# Side-chain changes in an antibody Fv against a CBS domain-containing protein

The target was a CBS domain-containing protein from the Terrabacteria group.

Target sequence: MLTVADIMTPNVTTIASGATVAEAIDLMQQRQIRALLVEHRSQDMPFGMVTERDIVYTVVARGHNPEKVLVQDIMRQPCISLAPHLTIQEASQVLSDTSMQRAPVVQDGRLLGVISVTDIFMRGISEPALSH

Starting Fv, numbered sequentially along its heavy (H:) and light (L:) chains: VH: EVQLQQSGPDLVKPGASVKISCKTSGYKSNVYFMHWVKQSHGKSLEWIGGIFVIDDSASYNQKFKDKATMTVDKSSSTGYMELRSLTSEDSAVYYCTRTIIKGGFIFAFAYWGQGTLVTVSS VL: DIQMTQTTSSLSASLGDRVTITCSASQGINKYLNWYQQKPDGTVKLLIYYASNLQSGVPSRFSGSGSGTDYSLTISNLEPEDIATYYCQQYSSSPWTFGGGTKLEIK

Co-folded model of the target and the binder:
Amino acid sequence: MLTVADIMTPNVTTIASGATVAEAIDLMQQRQIRALLVEHRSQDMPFGMVTERDIVYTVVARGHNPEKVLVQDIMRQPCISLAPHLTIQEASQVLSDTSMQRAPVVQDGRLLGVISVTDIFMRGISEPALSH
Amino acid sequence: EVQLQQSGPDLVKPGASVKISCKTSGYKSNVYFMHWVKQSHGKSLEWIGGIFVIDDSASYNQKFKDKATMTVDKSSSTGYMELRSLTSEDSAVYYCTRTIIKGGFIFAFAYWGQGTLVTVSS
Amino acid sequence: DIQMTQTTSSLSASLGDRVTITCSASQGINKYLNWYQQKPDGTVKLLIYYASNLQSGVPSRFSGSGSGTDYSLTISNLEPEDIATYYCQQYSSSPWTFGGGTKLEIK
Repeated sequence: MLTVADIMTPNVTTIASGATVAEAIDLMQQRQIRALLVEHRSQDMPFGMVTERDIVYTVVARGHNPEKVLVQDIMRQPCISLAPHLTIQEASQVLSDTSMQRAPVVQDGRLLGVISVTDIFMRGISEPALSH
Repeated sequence: EVQLQQSGPDLVKPGASVKISCKTSGYKSNVYFMHWVKQSHGKSLEWIGGIFVIDDSASYNQKFKDKATMTVDKSSSTGYMELRSLTSEDSAVYYCTRTIIKGGFIFAFAYWGQGTLVTVSS
Repeated sequence: DIQMTQTTSSLSASLGDRVTITCSASQGINKYLNWYQQKPDGTVKLLIYYASNLQSGVPSRFSGSGSGTDYSLTISNLEPEDIATYYCQQYSSSPWTFGGGTKLEIK
């Protein structure tokens, strides 16, 4: 049975909470990604997250200057994280029940990667069909 | 409606252990956190820790890391918290709670058990 | 750890009064704050989440406000069933911490 660890994206792009939204936009566009994890240095397991939707809805739509808005001002936290041993079915259930598109994969407070609906669709449901 | 039913009160001796149960009903999914909260002296509440039921991942308030162990039994929808090496400072009411999770970000203790009184006496 | 302070430990008010209970954090918590009611029998219930959102089933006479370090819970038109202790709780940083509580009594 495939697990989160088998199909997750291990090279996670993060940003500091004190960075500007302009810096977040640049990083997301440069890396062609739709969300950034925001590092939180407490023993709290959840990370923060800022998405392209958050930026468009809270900054662009309101006419705010992205150079004058900080990531911490618009990010959502805490973000639910998933353990790497979860099956793809269990991970899908978490994403569905919480209406999340992606989640950080964390073990013992360490960020290992990100799992997304796209990862599951592209790598999680086709593996059994390809095994023969 | 989500309901949490805790085990009855315990009178225990110093040095012993106690295991408190918390049975949950009215929710069909394993996608939730169960948390434990201590109330000493009838006034202060302290967060002990929480466990994400679907993946068994636990996080503890560092203050309780050597005192408490949380587990879950998914088949019976029951969480447990064991307190070890009991002293008089462990005498308190202990609550289990479940969070609401909105969009994966908003956490609040929406559902509470009735509390379990633990009394440590020699 | 983030300290949560409720400077008023006990408060007396008359039926029908507007009552405001305050809560201060030792650092900014960015509205990651909840309010709970504990009845004398020990029953605990969530009232307000994320500083200002009313939990389902809670009467609309309860409201929350605040930002940064300063938050408040307001009860408009106090009723007898509101005799309880009220706690704020932050979840901005681990460990999650509670205020010391404000006991509300009716004259």

All structures and binding effects here are computed estimates that only experiment could confirm.

## The heavy-chain loops

Step 1 combined H:Ser29Thr and H:Asp55Tyr, and the predicted result was a large loss of binding. In CDR-H1, threonine kept serine's hydrogen bond to target Asp97 but not that to Gln93 (unprefixed residues are the target's). In CDR-H2, aspartate had hydrogen-bonded to the Ala83 backbone and, through its own backbone, to His85. Tyrosine bonded to the Ser81 backbone instead and lay against Leu82 and Leu86. H:Phe52 lost Val94 and H:Ile54 lost Glu90, suggesting that the ring displaced its neighbours.

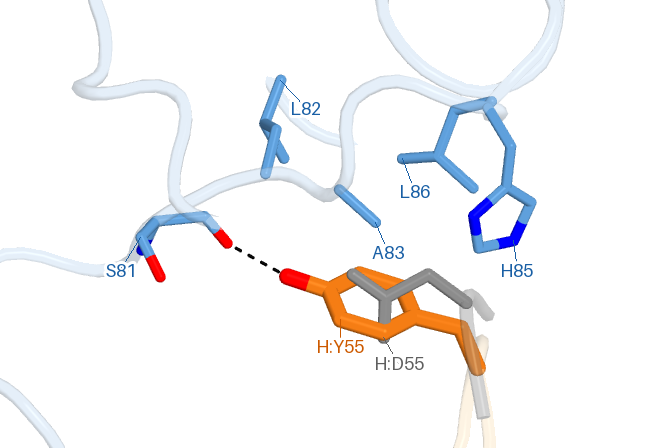
H:Asp55Tyr beside Ser81, Ala83, His85 and Leu86, with the old side chain gray, the new one orange and target residues blue. In every panel, a dashed line is a polar contact in that particular model; only those that persist from model to model count as bonds in the text.

After H:Phe33Arg and H:Phe105Ile in step 2, the binder was predicted to hold the target far more loosely than the parent, the best design so far. H:Phe33 had rested on Ile80, while H:Phe105 in CDR-H3 had covered Met49 and the stretch from Arg76 to Cys79. The variant could not be placed reliably, so its contacts were unknown. Charge beside Ile80, the loss of a broad ring, or both may have been responsible.

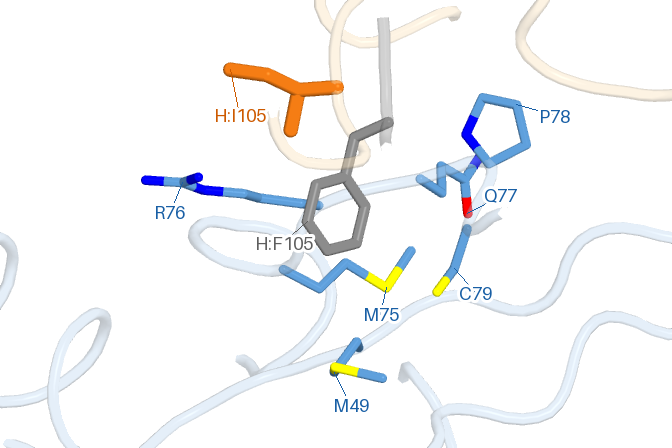
H:Phe105Ile, with the variant laid onto the earlier pose, near Met49 and Arg76 to Cys79.

In step 3, H:Ser29Arg with H:Ile54Val greatly weakened the modelled interaction. Arginine lay against Asp97 and bonded to its backbone, giving up Gln93 without forming a salt bridge. The shorter valine kept Val94 but exchanged Glu90 for Leu86. Both changes may have loosened the fit against this helix, and the starting design remained the parent.

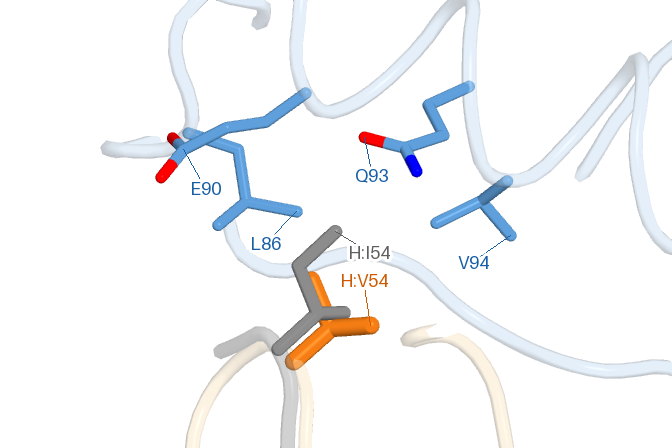
H:Ile54Val among Leu86, Glu90, Gln93 and Val94.

## The loops around Met45 and His85

The H:Lys28Asn and L:Ser92Tyr substitutions of step 4 enhanced predicted affinity and were carried forward. Neither residue at H:28 touched the target consistently. In CDR-L3, tyrosine preserved the bond from its backbone to Gln77 and added packing against Met45, whose flexible, nonpolar side chain suits an aromatic ring. L:Ser94 gained a main-chain hydrogen bond with Asp44, although H:Ser29 lost Gln93. The tyrosine was the likelier contributor, but it was not tested alone.

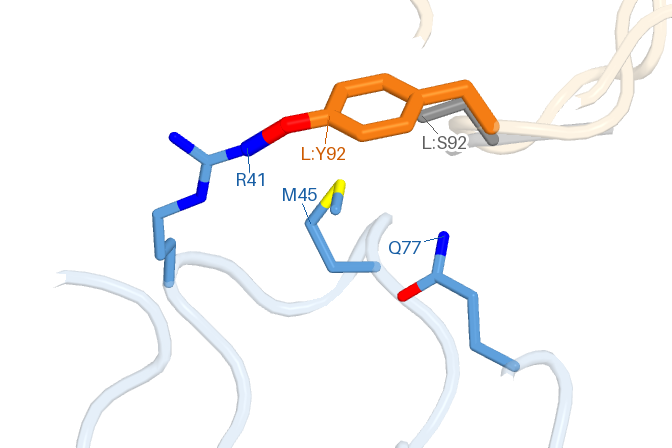
L:Ser92Tyr with Arg41, Met45 and Gln77.

Step 5, H:Phe52Ile with H:Asp55Glu, pushed computed binding sharply downward. The binder shifted, with isoleucine lying against Pro46 and bonding to the Ser81 backbone, whereas phenylalanine had bridged Ile80 and Val94. Glutamate touched His85 and Leu86 but lost Ala83. New CDR-H2 contacts with Ser81 and Leu82 apparently could not compensate for CDR-H1 losing contacts with Gln93, Val94 and Asp97.

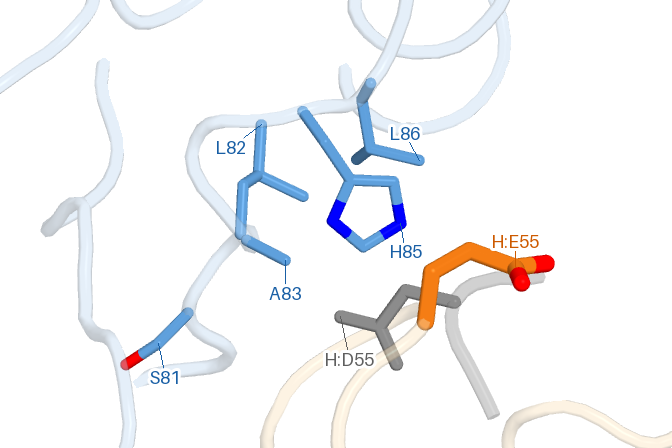
H:Asp55Glu beside the target segment from Ser81 to Leu86.

When the binder took on H:Asp55Ser and L:Pro95Ser in step 6, predicted binding improved, giving a new parent. H:Ser55 gave up Ala83, kept Leu86 and bonded to His85 through its backbone. L:Ser95 grazed Asp44, which proline had not steadily reached, while the framework residue L:Asp1 came near that like charge. These contacts did not clearly explain the gain, though shedding a charge beside Leu86 or freeing the CDR-L3 backbone might have helped.

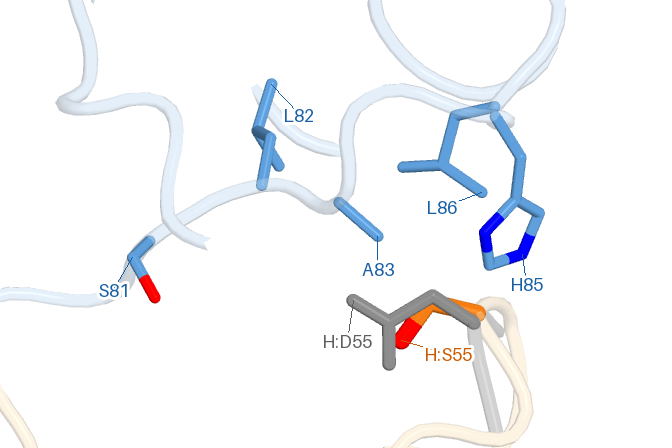
H:Asp55Ser near Ala83, His85 and Leu86.

## CDR-L3 and the heavy-chain turns

After L:Ser93Asp and L:Ser95Gly in step 7, the modelled hold was looser than the parent's. Aspartate, like serine, only skimmed Asp44, Met45 and Pro46, and glycine lost the slight contact with Asp44. L:Asp1 no longer approached Asp44, but the new carboxylate at L:93 may have brought its own repulsion.

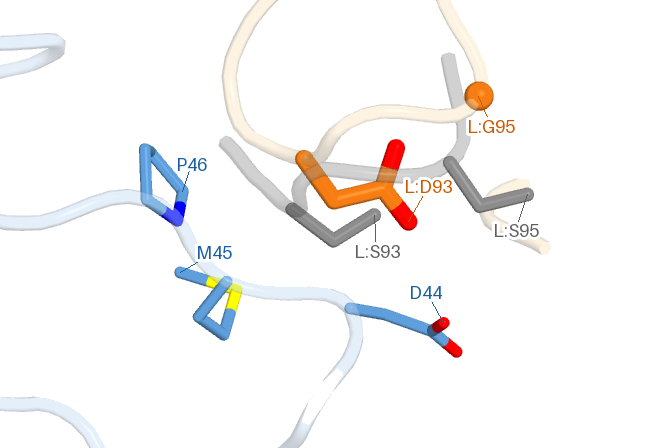
L:Ser93Asp and L:Ser95Gly near Asp44, Met45 and Pro46.

In step 8, H:Gly104Met with L:Ser95Lys severely weakened the predicted interaction. The glycine had formed main-chain hydrogen bonds with Ile80 and Thr98, whereas methionine made no lasting contact, and H:Ser55 also lost His85. Such a close backbone approach probably left no room for a side chain. Lysine merely brushed Asp44 despite its complementary charge.

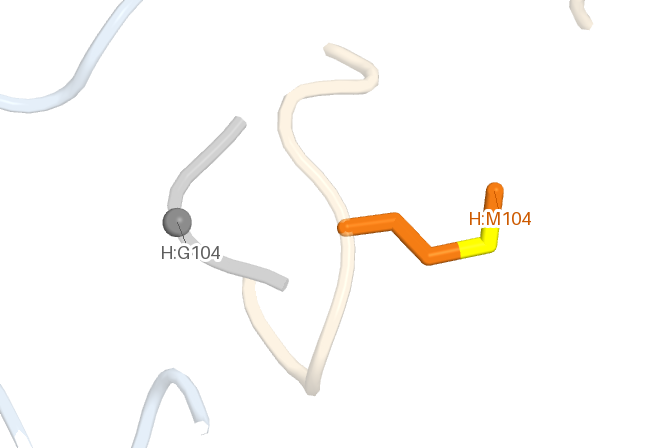
H:Gly104Met, with the old binder laid onto the new pose and no target residue close enough to be drawn.

The H:Ser55Ala change and the reversion L:Ser95Pro in step 9 greatly reduced predicted affinity. Alanine lost the backbone bond to His85 and retained only faint contact there and at Leu86. Proline withdrew from Asp44, although L:Ser93 now lay against it. Small size alone thus seemed insufficient at H:55, where the hydroxyl may have helped position the loop.

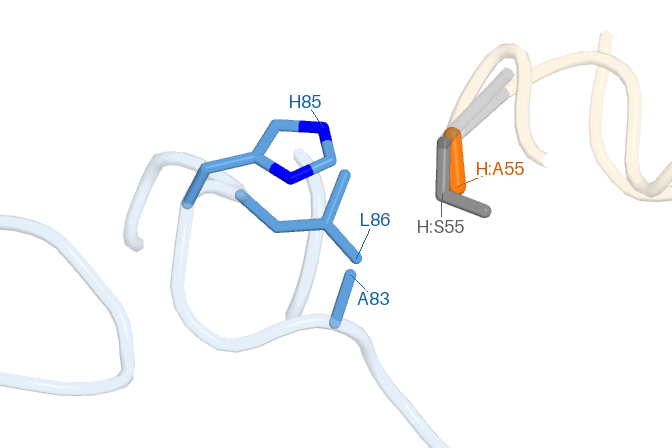
H:Ser55Ala beside Ala83, His85 and Leu86.

Step 10 paired H:Gly103Asp with the same L:Ser95Pro reversion and moved computed binding downward. Glycine had lightly touched Thr98 and Met100; aspartate also approached Arg76 and Ser99, but formed no salt bridge. Since proline again lost Asp44, the cost could not be assigned to either change.

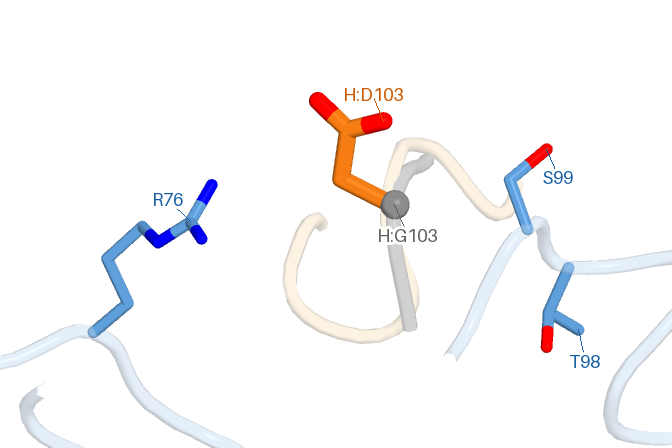
H:Gly103Asp near Arg76, Thr98 and Ser99.

## The segment from Met75 to Ile80

With L:Tyr32Trp and L:Ser95Asn in step 11, the expected result was a large loss of binding. The CDR-L1 tyrosine had lain against Gln77 and hydrogen-bonded to the backbones of Met75 and Gln77. Tryptophan kept Gln77 and added packing on Arg76 but lost Met75, perhaps because its indole could not reproduce the hydroxyl's geometry. Asparagine made no persistent contact.

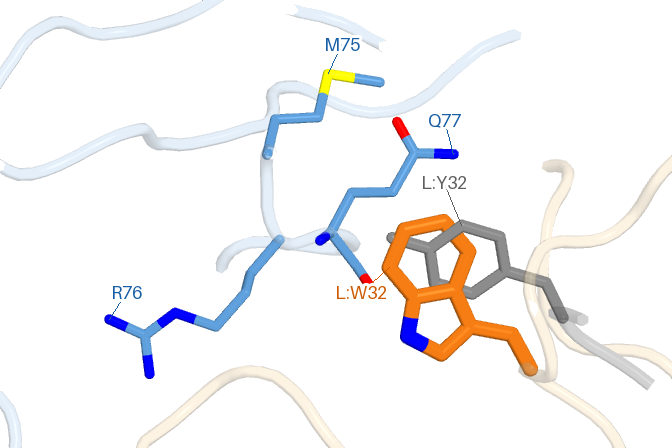
L:Tyr32Trp against Met75, Arg76 and Gln77.

After H:Ile106Arg and L:Tyr91Phe in step 12, the binder was predicted to grip less tightly than the parent, still the step 6 design. Arginine retained the main-chain bond with Pro78 but lost isoleucine's packing against Pro78 and Ile80. Phenylalanine sat on Pro78 as tyrosine had, so the lost hydrophobic cover at H:106 was the more plausible cause.

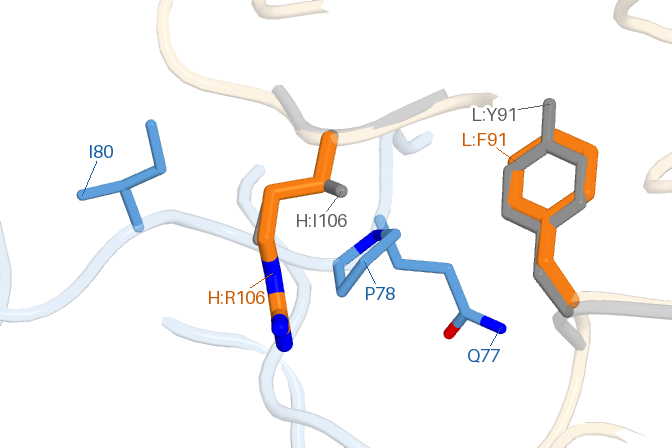
H:Ile106Arg and L:Tyr91Phe around Gln77, Pro78 and Ile80.

## The heavy-chain periphery and the Asp44 loop

In step 13, H:Asn30Leu with H:Ile100Leu strengthened the modelled interaction, and the variant became the parent. H:30 only grazed Gln93 before and after, and H:100 stayed out of steady contact. The contacts offered no explanation, although an effect on loop shape was possible.

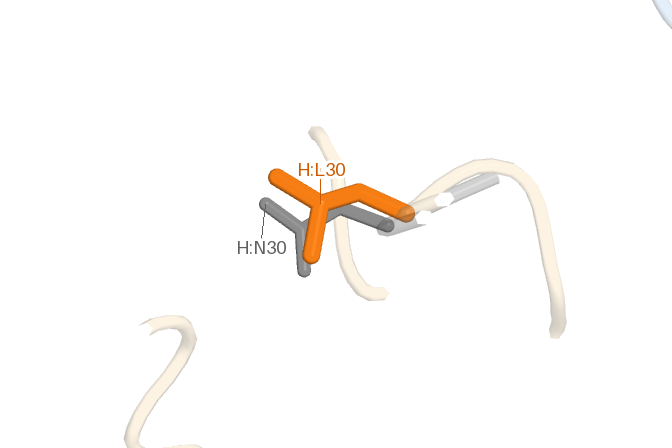
H:Asn30Leu, with no target residue close enough to be drawn.

The H:Phe52Tyr and L:Ser94Phe substitutions of step 14 sharply reduced predicted affinity. Tyrosine only skimmed Ile80, Ser81 and Val94, and H:Ser55 lost His85 and Leu86, suggesting that a hydroxyl fitted poorly in the nonpolar site H:Phe52 had filled. L:Phe94 kept serine's contacts with Asp44 and added Pro46, which did not rescue the pair.

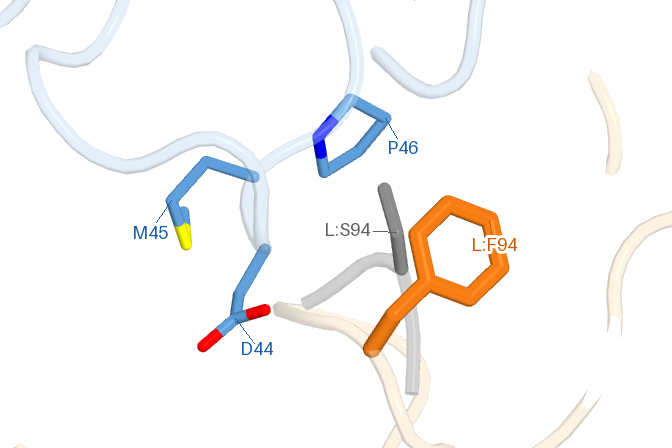
L:Ser94Phe beside Asp44, Met45 and Pro46.

Step 15, L:Tyr92Pro with L:Ser94Met, drove computed binding far downward. Proline, which lacks an amide hydrogen, lost the backbone bond to Gln77 along with tyrosine's packing on His40 and Met45. Methionine touched Pro46 but gave up the main-chain bond with Asp44, and L:Ser95 lost the hydrogen bond it had by then formed to that residue.

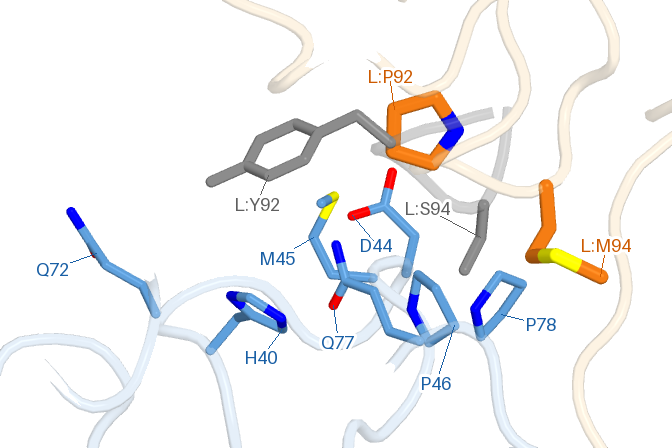
L:Tyr92Pro and L:Ser94Met near His40, Asp44, Met45, Pro46 and Gln77.

## What the target wants from a binder

The best design was that of step 13, predicted to bind far better than the start through a confidently modelled interface. It carried H:Lys28Asn, H:Asn30Leu, H:Asp55Ser, H:Ile100Leu, L:Ser92Tyr and L:Pro95Ser.

Final sequence: VH: EVQLQQSGPDLVKPGASVKISCKTSGYNSLVYFMHWVKQSHGKSLEWIGGIFVISDSASYNQKFKDKATMTVDKSSSTGYMELRSLTSEDSAVYYCTRTLIKGGFIFAFAYWGQGTLVTVSS VL: DIQMTQTTSSLSASLGDRVTITCSASQGINKYLNWYQQKPDGTVKLLIYYASNLQSGVPSRFSGSGSGTDYSLTISNLEPEDIATYYCQQYYSSSWTFGGGTKLEIK

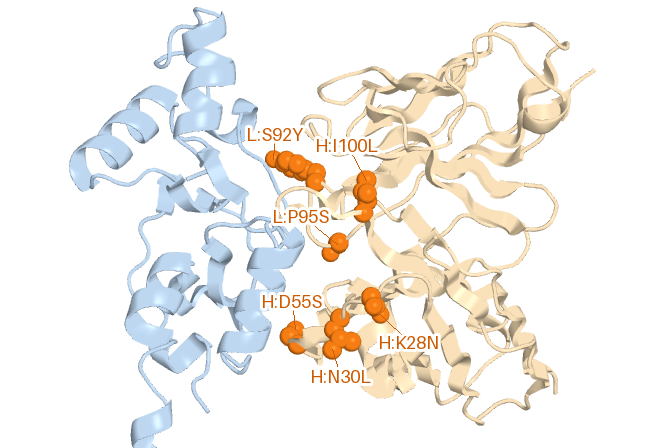
The final complex, with the target pale blue, the binder pale orange and side chains that differ from the start as orange spheres.

Because changes came in pairs, preferences at single positions remained inferences. The predictions favored nonpolar cover of Pro78, Ile80 and Val94 by H:Phe33, H:Phe52, H:Ile54 and H:Ile106, with the ring of H:Phe105 across Met49 and Arg76 to Cys79. They favored tyrosine at L:32 for bonding to the target backbone and at L:92 for packing on His40 and Met45. Glycine suited the close approach at H:104, and serine suited H:29 beside Asp97, H:55 beside His85, and L:94 and L:95 beside Asp44.

The predictions disfavored charged or polar groups against Ile80, bulk at H:55 or H:104, added negative charge at L:93, and proline at L:92. New contacts generally did not repay the loss of existing hydrophobic packing or backbone hydrogen bonds.